# A minibinder against an antibiotic biosynthesis monooxygenase

The binder covered a surface of two parts, one helical and one formed by strands, on an antibiotic biosynthesis monooxygenase from unclassified Acidobacteriota. Both parts mixed charged side chains with nonpolar ones.

Target sequence: MLILVVRLTIKAGHENEVIESFRKLQEETRREPGCIMYVVQRGIEDPRHYLIYEQYQNQAALDTHRASAHFIEYATNGFYRVVEERQAELFNPL

Starting binder, 65 residues: EIRKIEIGNYTLFFAPKGEAVIFDEDGDFLMQVEGVEDQDAFEELAREALEAGDVERLRELLAKR

In the starting design, binder residues Ile2, Lys4 and Phe13 covered the target's helical Asp63, Thr64, Arg66 and Ala67. The binder's Ala15, Glu19, Phe23 and Gln32 extended the interface across target Phe71, Ile72 and Thr76, while its Gly27–Phe29 loop reached target Arg66, Tyr80 and the strand from Arg86 to Ala88.

All structures and outcomes were computed, with a prediction of the interface deciding each comparison in place of an assay. Each trial made two swaps in the template, meaning the best design up to that point, so each outcome belonged to the pair.

## The sheet and the target's helices

Given F13I and V21A, the variant in trial 1 was expected to fall short of the starting template in binding the target. Binder Phe13, on the second strand, had rested against target Asp63, Arg66 and Ala67. Binder Val21, on the third, had only grazed target Arg66, Phe71, Ile72 and Thr76. The variant could not be placed reliably, so its contacts were unknown. Shrinking both side chains together may have removed too much nonpolar surface.

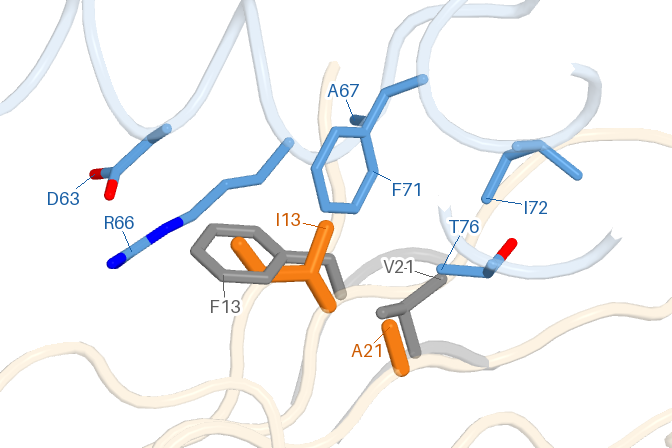
Binder swaps F13I and V21A, with old side chains in gray and new ones in orange, near target Arg66, Ala67, Phe71 and Ile72 in blue. Here and below, any dashes link polar atoms that lie close in one sampled model; the description keeps to bonds found in a majority of the models.

When introduced in trial 2, I2V and E19V improved predicted binding. Binder Val2 kept the contacts with target Thr64 and Ala67, Val19 took over the glutamate's contact with target Ile72, and binder Ala15 gained one with target Ala67. Valine favors strands and plausibly suited a nonpolar partner better than a carboxylate did, although neither swap was tested alone. Both entered the template.

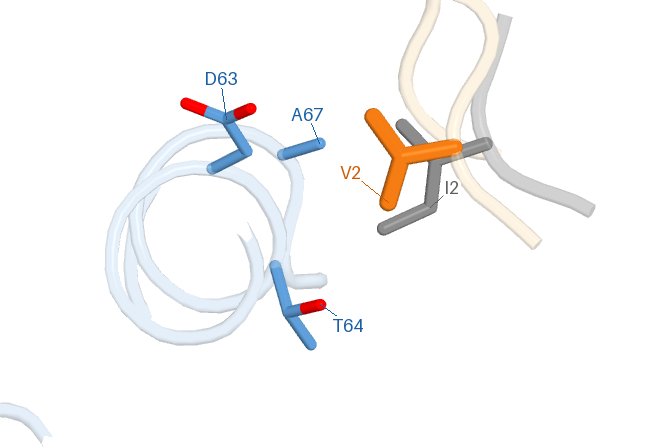
Binder swap I2V beside target Asp63, Thr64 and Ala67.

Where V21Q and F29Y were made, in trial 3, predicted affinity fell steeply. Binder Phe29 had lain against target Thr76 and Tyr80, with its backbone hydrogen-bonded to target Arg86, while binder Val21 had made only light contact. No dependable binding arrangement emerged. The added hydroxyl or the longer glutamine may have fitted poorly against the helices, and the template was retained.

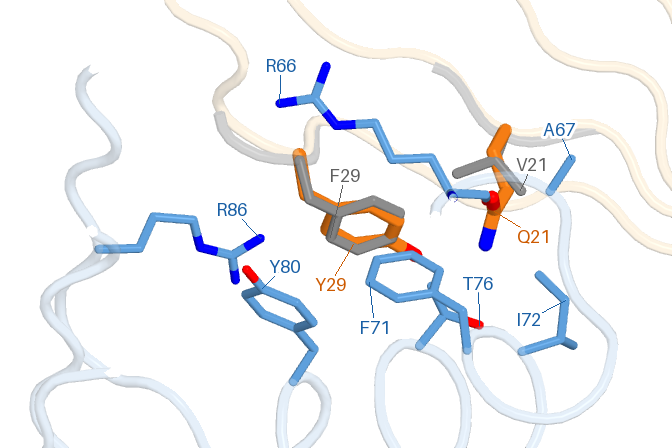
Binder swaps F29Y and V21Q, laid onto the template's pose, near target Arg66, Ile72, Thr76, Tyr80 and Arg86.

In trial 4, the affinity of the A15M, L30A variant was estimated to be far lower than the template's. Binder Ala15 had sat against target Ala67 and Ile72, whereas binder Leu30 had no consistent partner on the target. The variant's position was uncertain. Methionine may have been too large for a space occupied by a methyl group, or trimming Leu30 may have disturbed the binder's own packing.

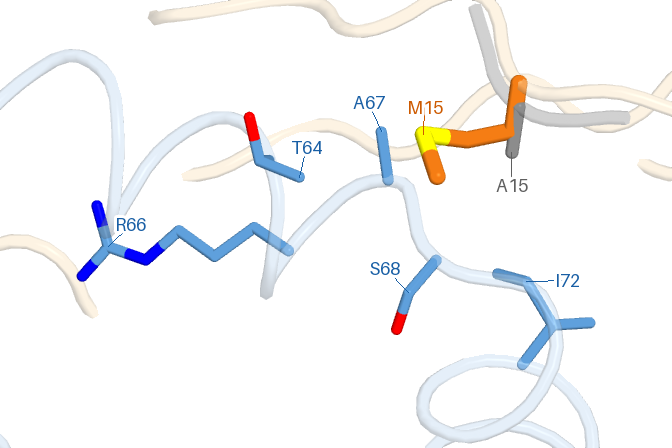
Binder swap A15M, superimposed on the template's pose, near target Ala67, Ser68 and Ile72.

## The central loop and nearby strands

Judged against the template, the F23Q, D28T variant of trial 5 had a much looser predicted hold. Binder Phe23 had contacted target Arg66 and Phe71. Binder Asp28 had met target Gln87 and Ala88, hydrogen-bonding to the latter's backbone. The variant gave no trustworthy complex. An aromatic ring can pack against both arginine and phenylalanine, a role that glutamine probably filled poorly, though the threonine could also have contributed.

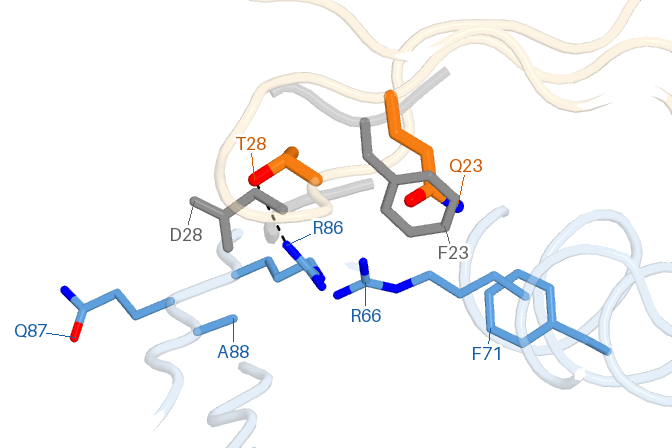
Binder swaps D28T and F23Q with target Arg66, Phe71, Gln87 and Ala88.

With F13I and D28M, the variant in trial 6 was expected to surpass the template by a wide margin. Binder Ile13 kept the contacts with target Asp63 and Arg66 and added Ala67. Binder Met28 gave up the aspartate's hydrogen bond but reached target Tyr80 and Arg86 as well as Gln87 and Ala88. Elsewhere, binder Val19 lost contact with target Ile72.

The broader packing of a flexible, nonpolar chain at position 28 seemed to outweigh the lost bond. F13I had also been part of the unfavorable first trial, so its own effect remained unclear. Both swaps were carried forward.

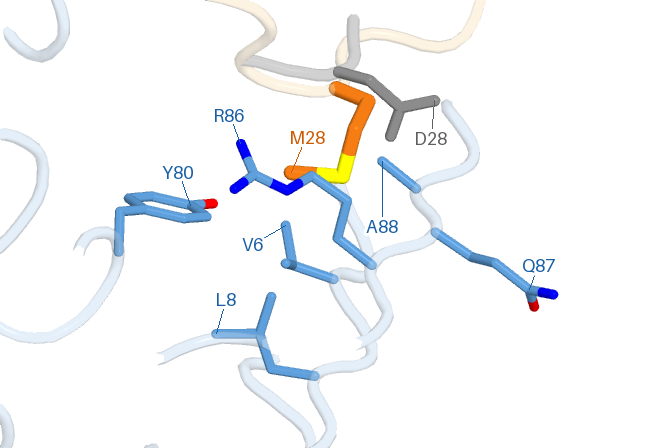
Binder swap D28M among target Val6, Leu8, Tyr80, Arg86, Gln87 and Ala88.

Introducing D26P and M28Q in trial 7 greatly impaired modelled binding. Binder Gln28 hydrogen-bonded to the backbone of target Gln87 but packed only against target Arg86. Binder Pro26, like the aspartate before it, merely brushed the target strand. The result was consistent with packing being worth more than a hydrogen bond at position 28, although proline may also have strained the loop.

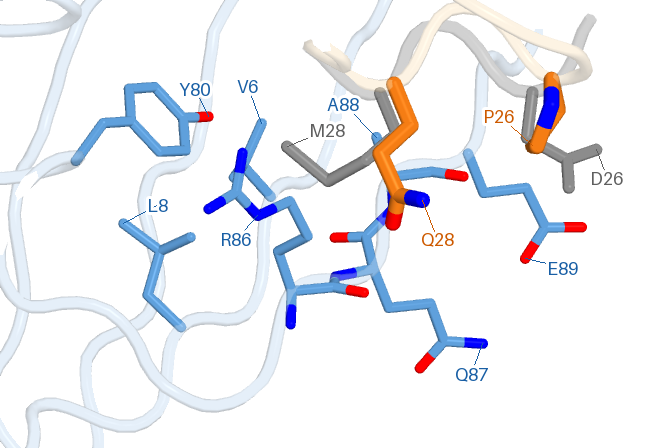
Binder swaps M28Q and D26P near target Tyr80 and Arg86 through Glu89.

Predicted affinity also dropped sharply where D26Y and G27Y were made, in trial 8. Binder Tyr27 retained the backbone hydrogen bond to target Arg66 and added packing against target Arg66 and Leu90. Binder Tyr26 stayed peripheral, and binder Gln32 lost its packing against target Thr76. These contacts did not readily explain so large a loss. The loop may have needed a backbone shape that glycine adopts most easily.

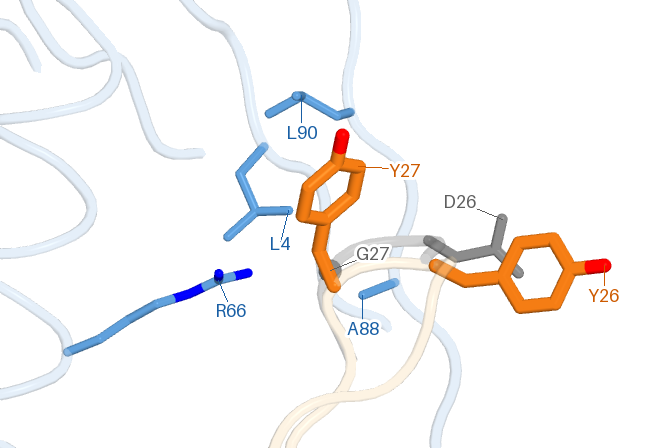
Binder swaps G27Y and D26Y with target Leu4, Arg66, Ala88 and Leu90.

The affinity of the F23Y, E25F variant in trial 9 was estimated to lie far below the template's. Binder Glu25 had only skimmed target Leu90, while binder Phe23 had engaged target Arg66 and Phe71. The new complex was too uncertain to interpret. Tyrosine preserved the ring, so either its hydroxyl or the bulky, uncharged residue at position 25 may have been poorly accommodated.

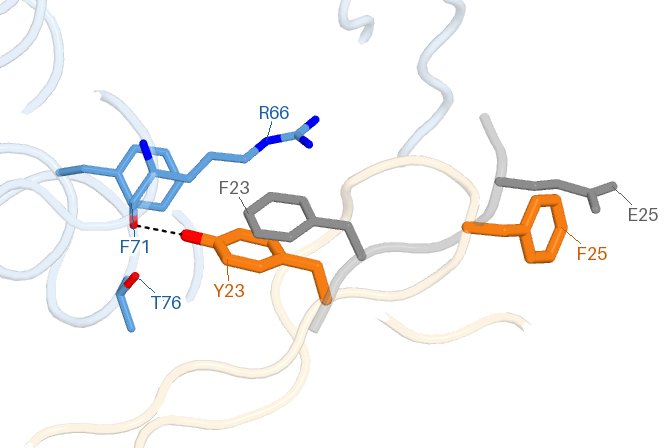
Binder swaps F23Y and E25F with target Arg66, Phe71 and Thr76.

Compared with the template, the I13V, F23Y variant of trial 10 had a far looser computed hold. It too lacked a reliable placement. Valine shortened the binder side chain that had covered target Asp63, Arg66 and Ala67. A second large loss with Tyr23 suggested that the hydroxyl was unwelcome beside target Arg66 and Phe71, although neither trial isolated it.

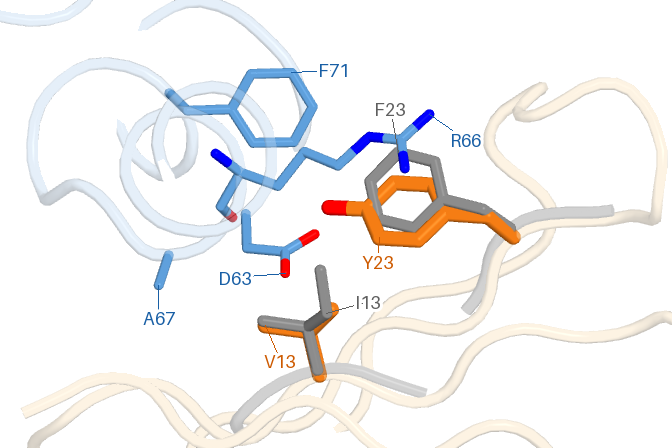
Binder swaps F23Y and I13V, laid onto the template's pose, near target Asp63, Arg66, Ala67 and Phe71.

Given G8L and G27D, the variant in trial 11 was expected to bind less well than the template. Binder position 8 made no lasting target contact with either residue. Binder Asp27 kept the backbone hydrogen bond to target Arg66, added a salt bridge to it and contacted target Leu90. The added contacts again failed to account for the outcome, which may have reflected the conformational cost of replacing either loop glycine.

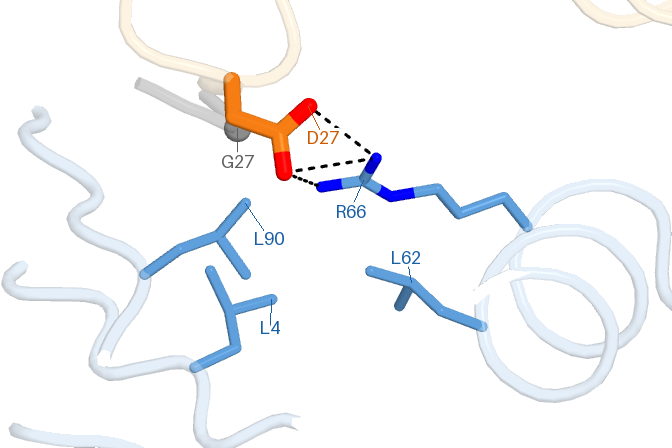
Binder swap G27D near target Leu4, Leu62, Arg66 and Leu90.

## The center and rim of the interface

When introduced in trial 12, K4V and A15G severely impaired predicted binding. Binder Lys4 had formed a salt bridge with target Asp63, and binder Ala15 had touched target Ala67 and Ile72. The variant found no well-defined position. Valine could not supply the charge, and glycine both removed the methyl group and tends to destabilize strands, so either could have been responsible.

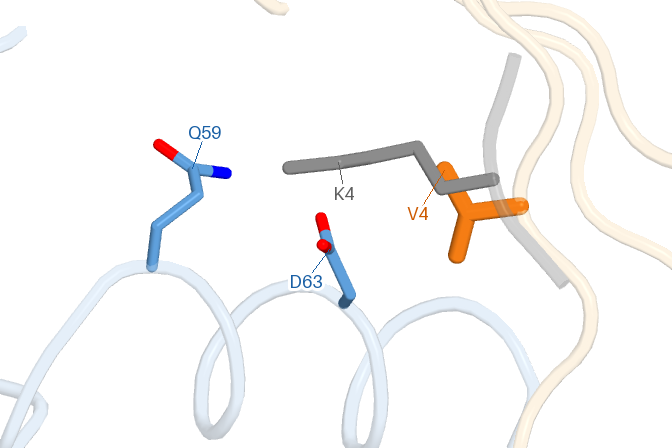
Binder swap K4V beside target Gln59 and Asp63.

Where V21A and E25K were made, in trial 13, computed affinity fell a long way. Binder Ala21 lost the valine's light contacts with target Arg66, Ile72 and Thr76, while binder Lys25 grazed target Leu90 as the glutamate had. Both variants containing Ala21 had now fared poorly, suggesting that alanine was too short there. The charge reversal at position 25 remained an alternative cause.

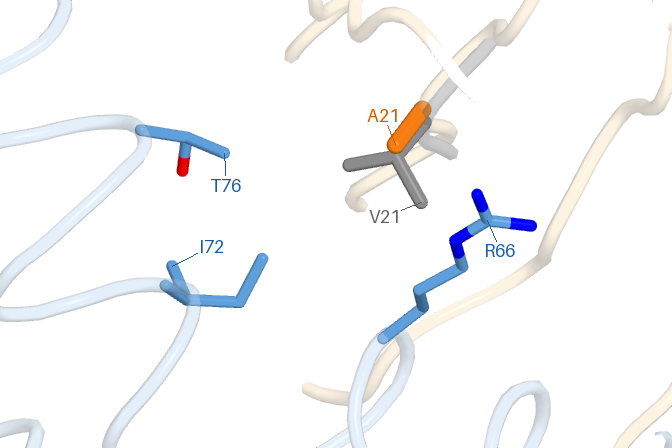
Binder swap V21A with target Arg66, Ile72 and Thr76.

In trial 14, the K4R, M28Y variant's affinity was estimated to be lower than the template's. Binder Arg4 preserved the salt bridge to target Asp63 and also reached target Gln59. Binder Tyr28, however, packed only against target Arg86. In the same loop, Asp26 gained a backbone hydrogen bond with target Glu89, and Gly27 lost its bond to target Arg66. The rigid ring probably followed this surface less well than methionine, and the trial 6 design remained the template.

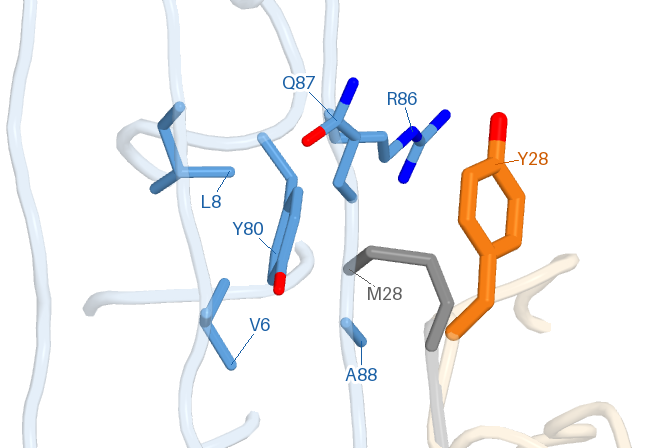
Binder swap M28Y among target Tyr80, Arg86, Gln87 and Ala88.

Judged against that template, the V21N, L30V variant of trial 15 had a firmer predicted hold. Binder Asn21 replaced the valine's glancing contacts with a hydrogen bond to the backbone of target Arg66. Binder Val30, like the leucine, only brushed target Arg86, and contact with target Ile72 passed from binder Ala15 to Val19. Asparagine may have placed its amide at a suitable distance, whereas glutamine was longer and alanine offered no polar group. Both swaps joined the template.

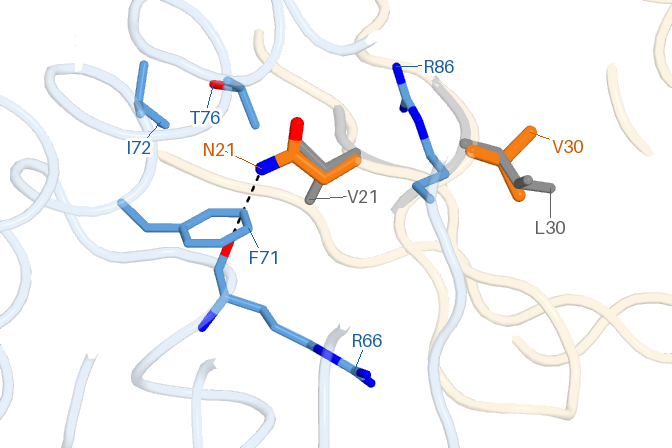
Binder swaps V21N and L30V with target Arg66, Phe71, Ile72, Thr76 and Arg86.

Given V2H and D26Y, the variant in trial 16 was expected to fall short of the updated template. Binder His2 met target Asp63, Thor64 and Ala67 just as valine had, and binder Tyr26 kept the backbone hydrogen bond that Asp26 now made with target Glu89. The unchanged contacts left the decline unexplained, and neither swap was retained.

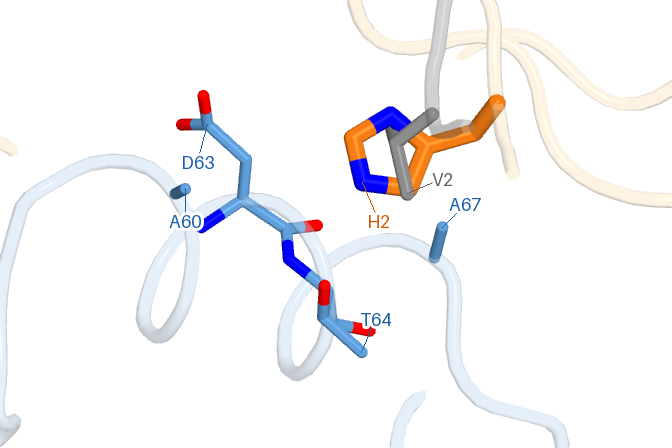
Binder swap V2H near target Ala60, Asp63, Thr64 and Ala67.

## The interface as a whole

The trial 15 design ranked highest, with predicted binding far better than that of the start. It carried I2V, F13I, E19V, V21N, D28M and L30V, and its interface was modelled with confidence.

Final binder: EVRKIEIGNYTLIFAPKGVANIFDEDGMFVMQVEGVEDQDAFEELAREALEAGDVERLRELLAKR

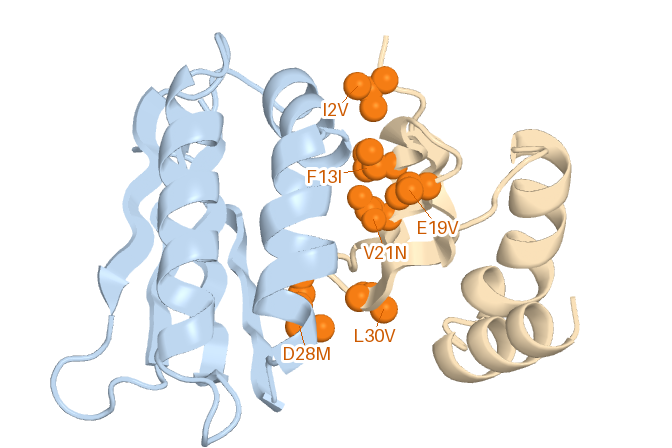
The final complex, with the target in pale blue, the binder in pale orange and the side chains that differ from the start as orange spheres.

Against the target's helices, the predictions favored compact nonpolar binder residues: Val2, Ile13 and Ala15 around target Ala67, and Val19 against target Ile72. They also favored a positive charge at binder position 4 opposite target Asp63, a short amide at 21 for the backbone of target Arg66, and phenylalanine at 23 against target Arg66 and Phe71. Binder Gln32 hydrogen-bonded to target Thr76 and Asn77, and binder Glu34 paired with target Arg81, but neither was varied.

In the binder's loop, the preferred residues were glycine at 27, a flexible nonpolar methionine at 28 along target Arg86 and Ala88, and phenylalanine at 29 against target Thr76 and Tyr80.

With the caveat that all swaps came in pairs, the predictions argued against methionine or glycine at binder position 15, alanine or glutamine at 21, added hydroxyls at 23 or 29, and polar or aromatic side chains at 28. They also disfavored replacing Gly27, even when the new side chain made additional contacts with the target.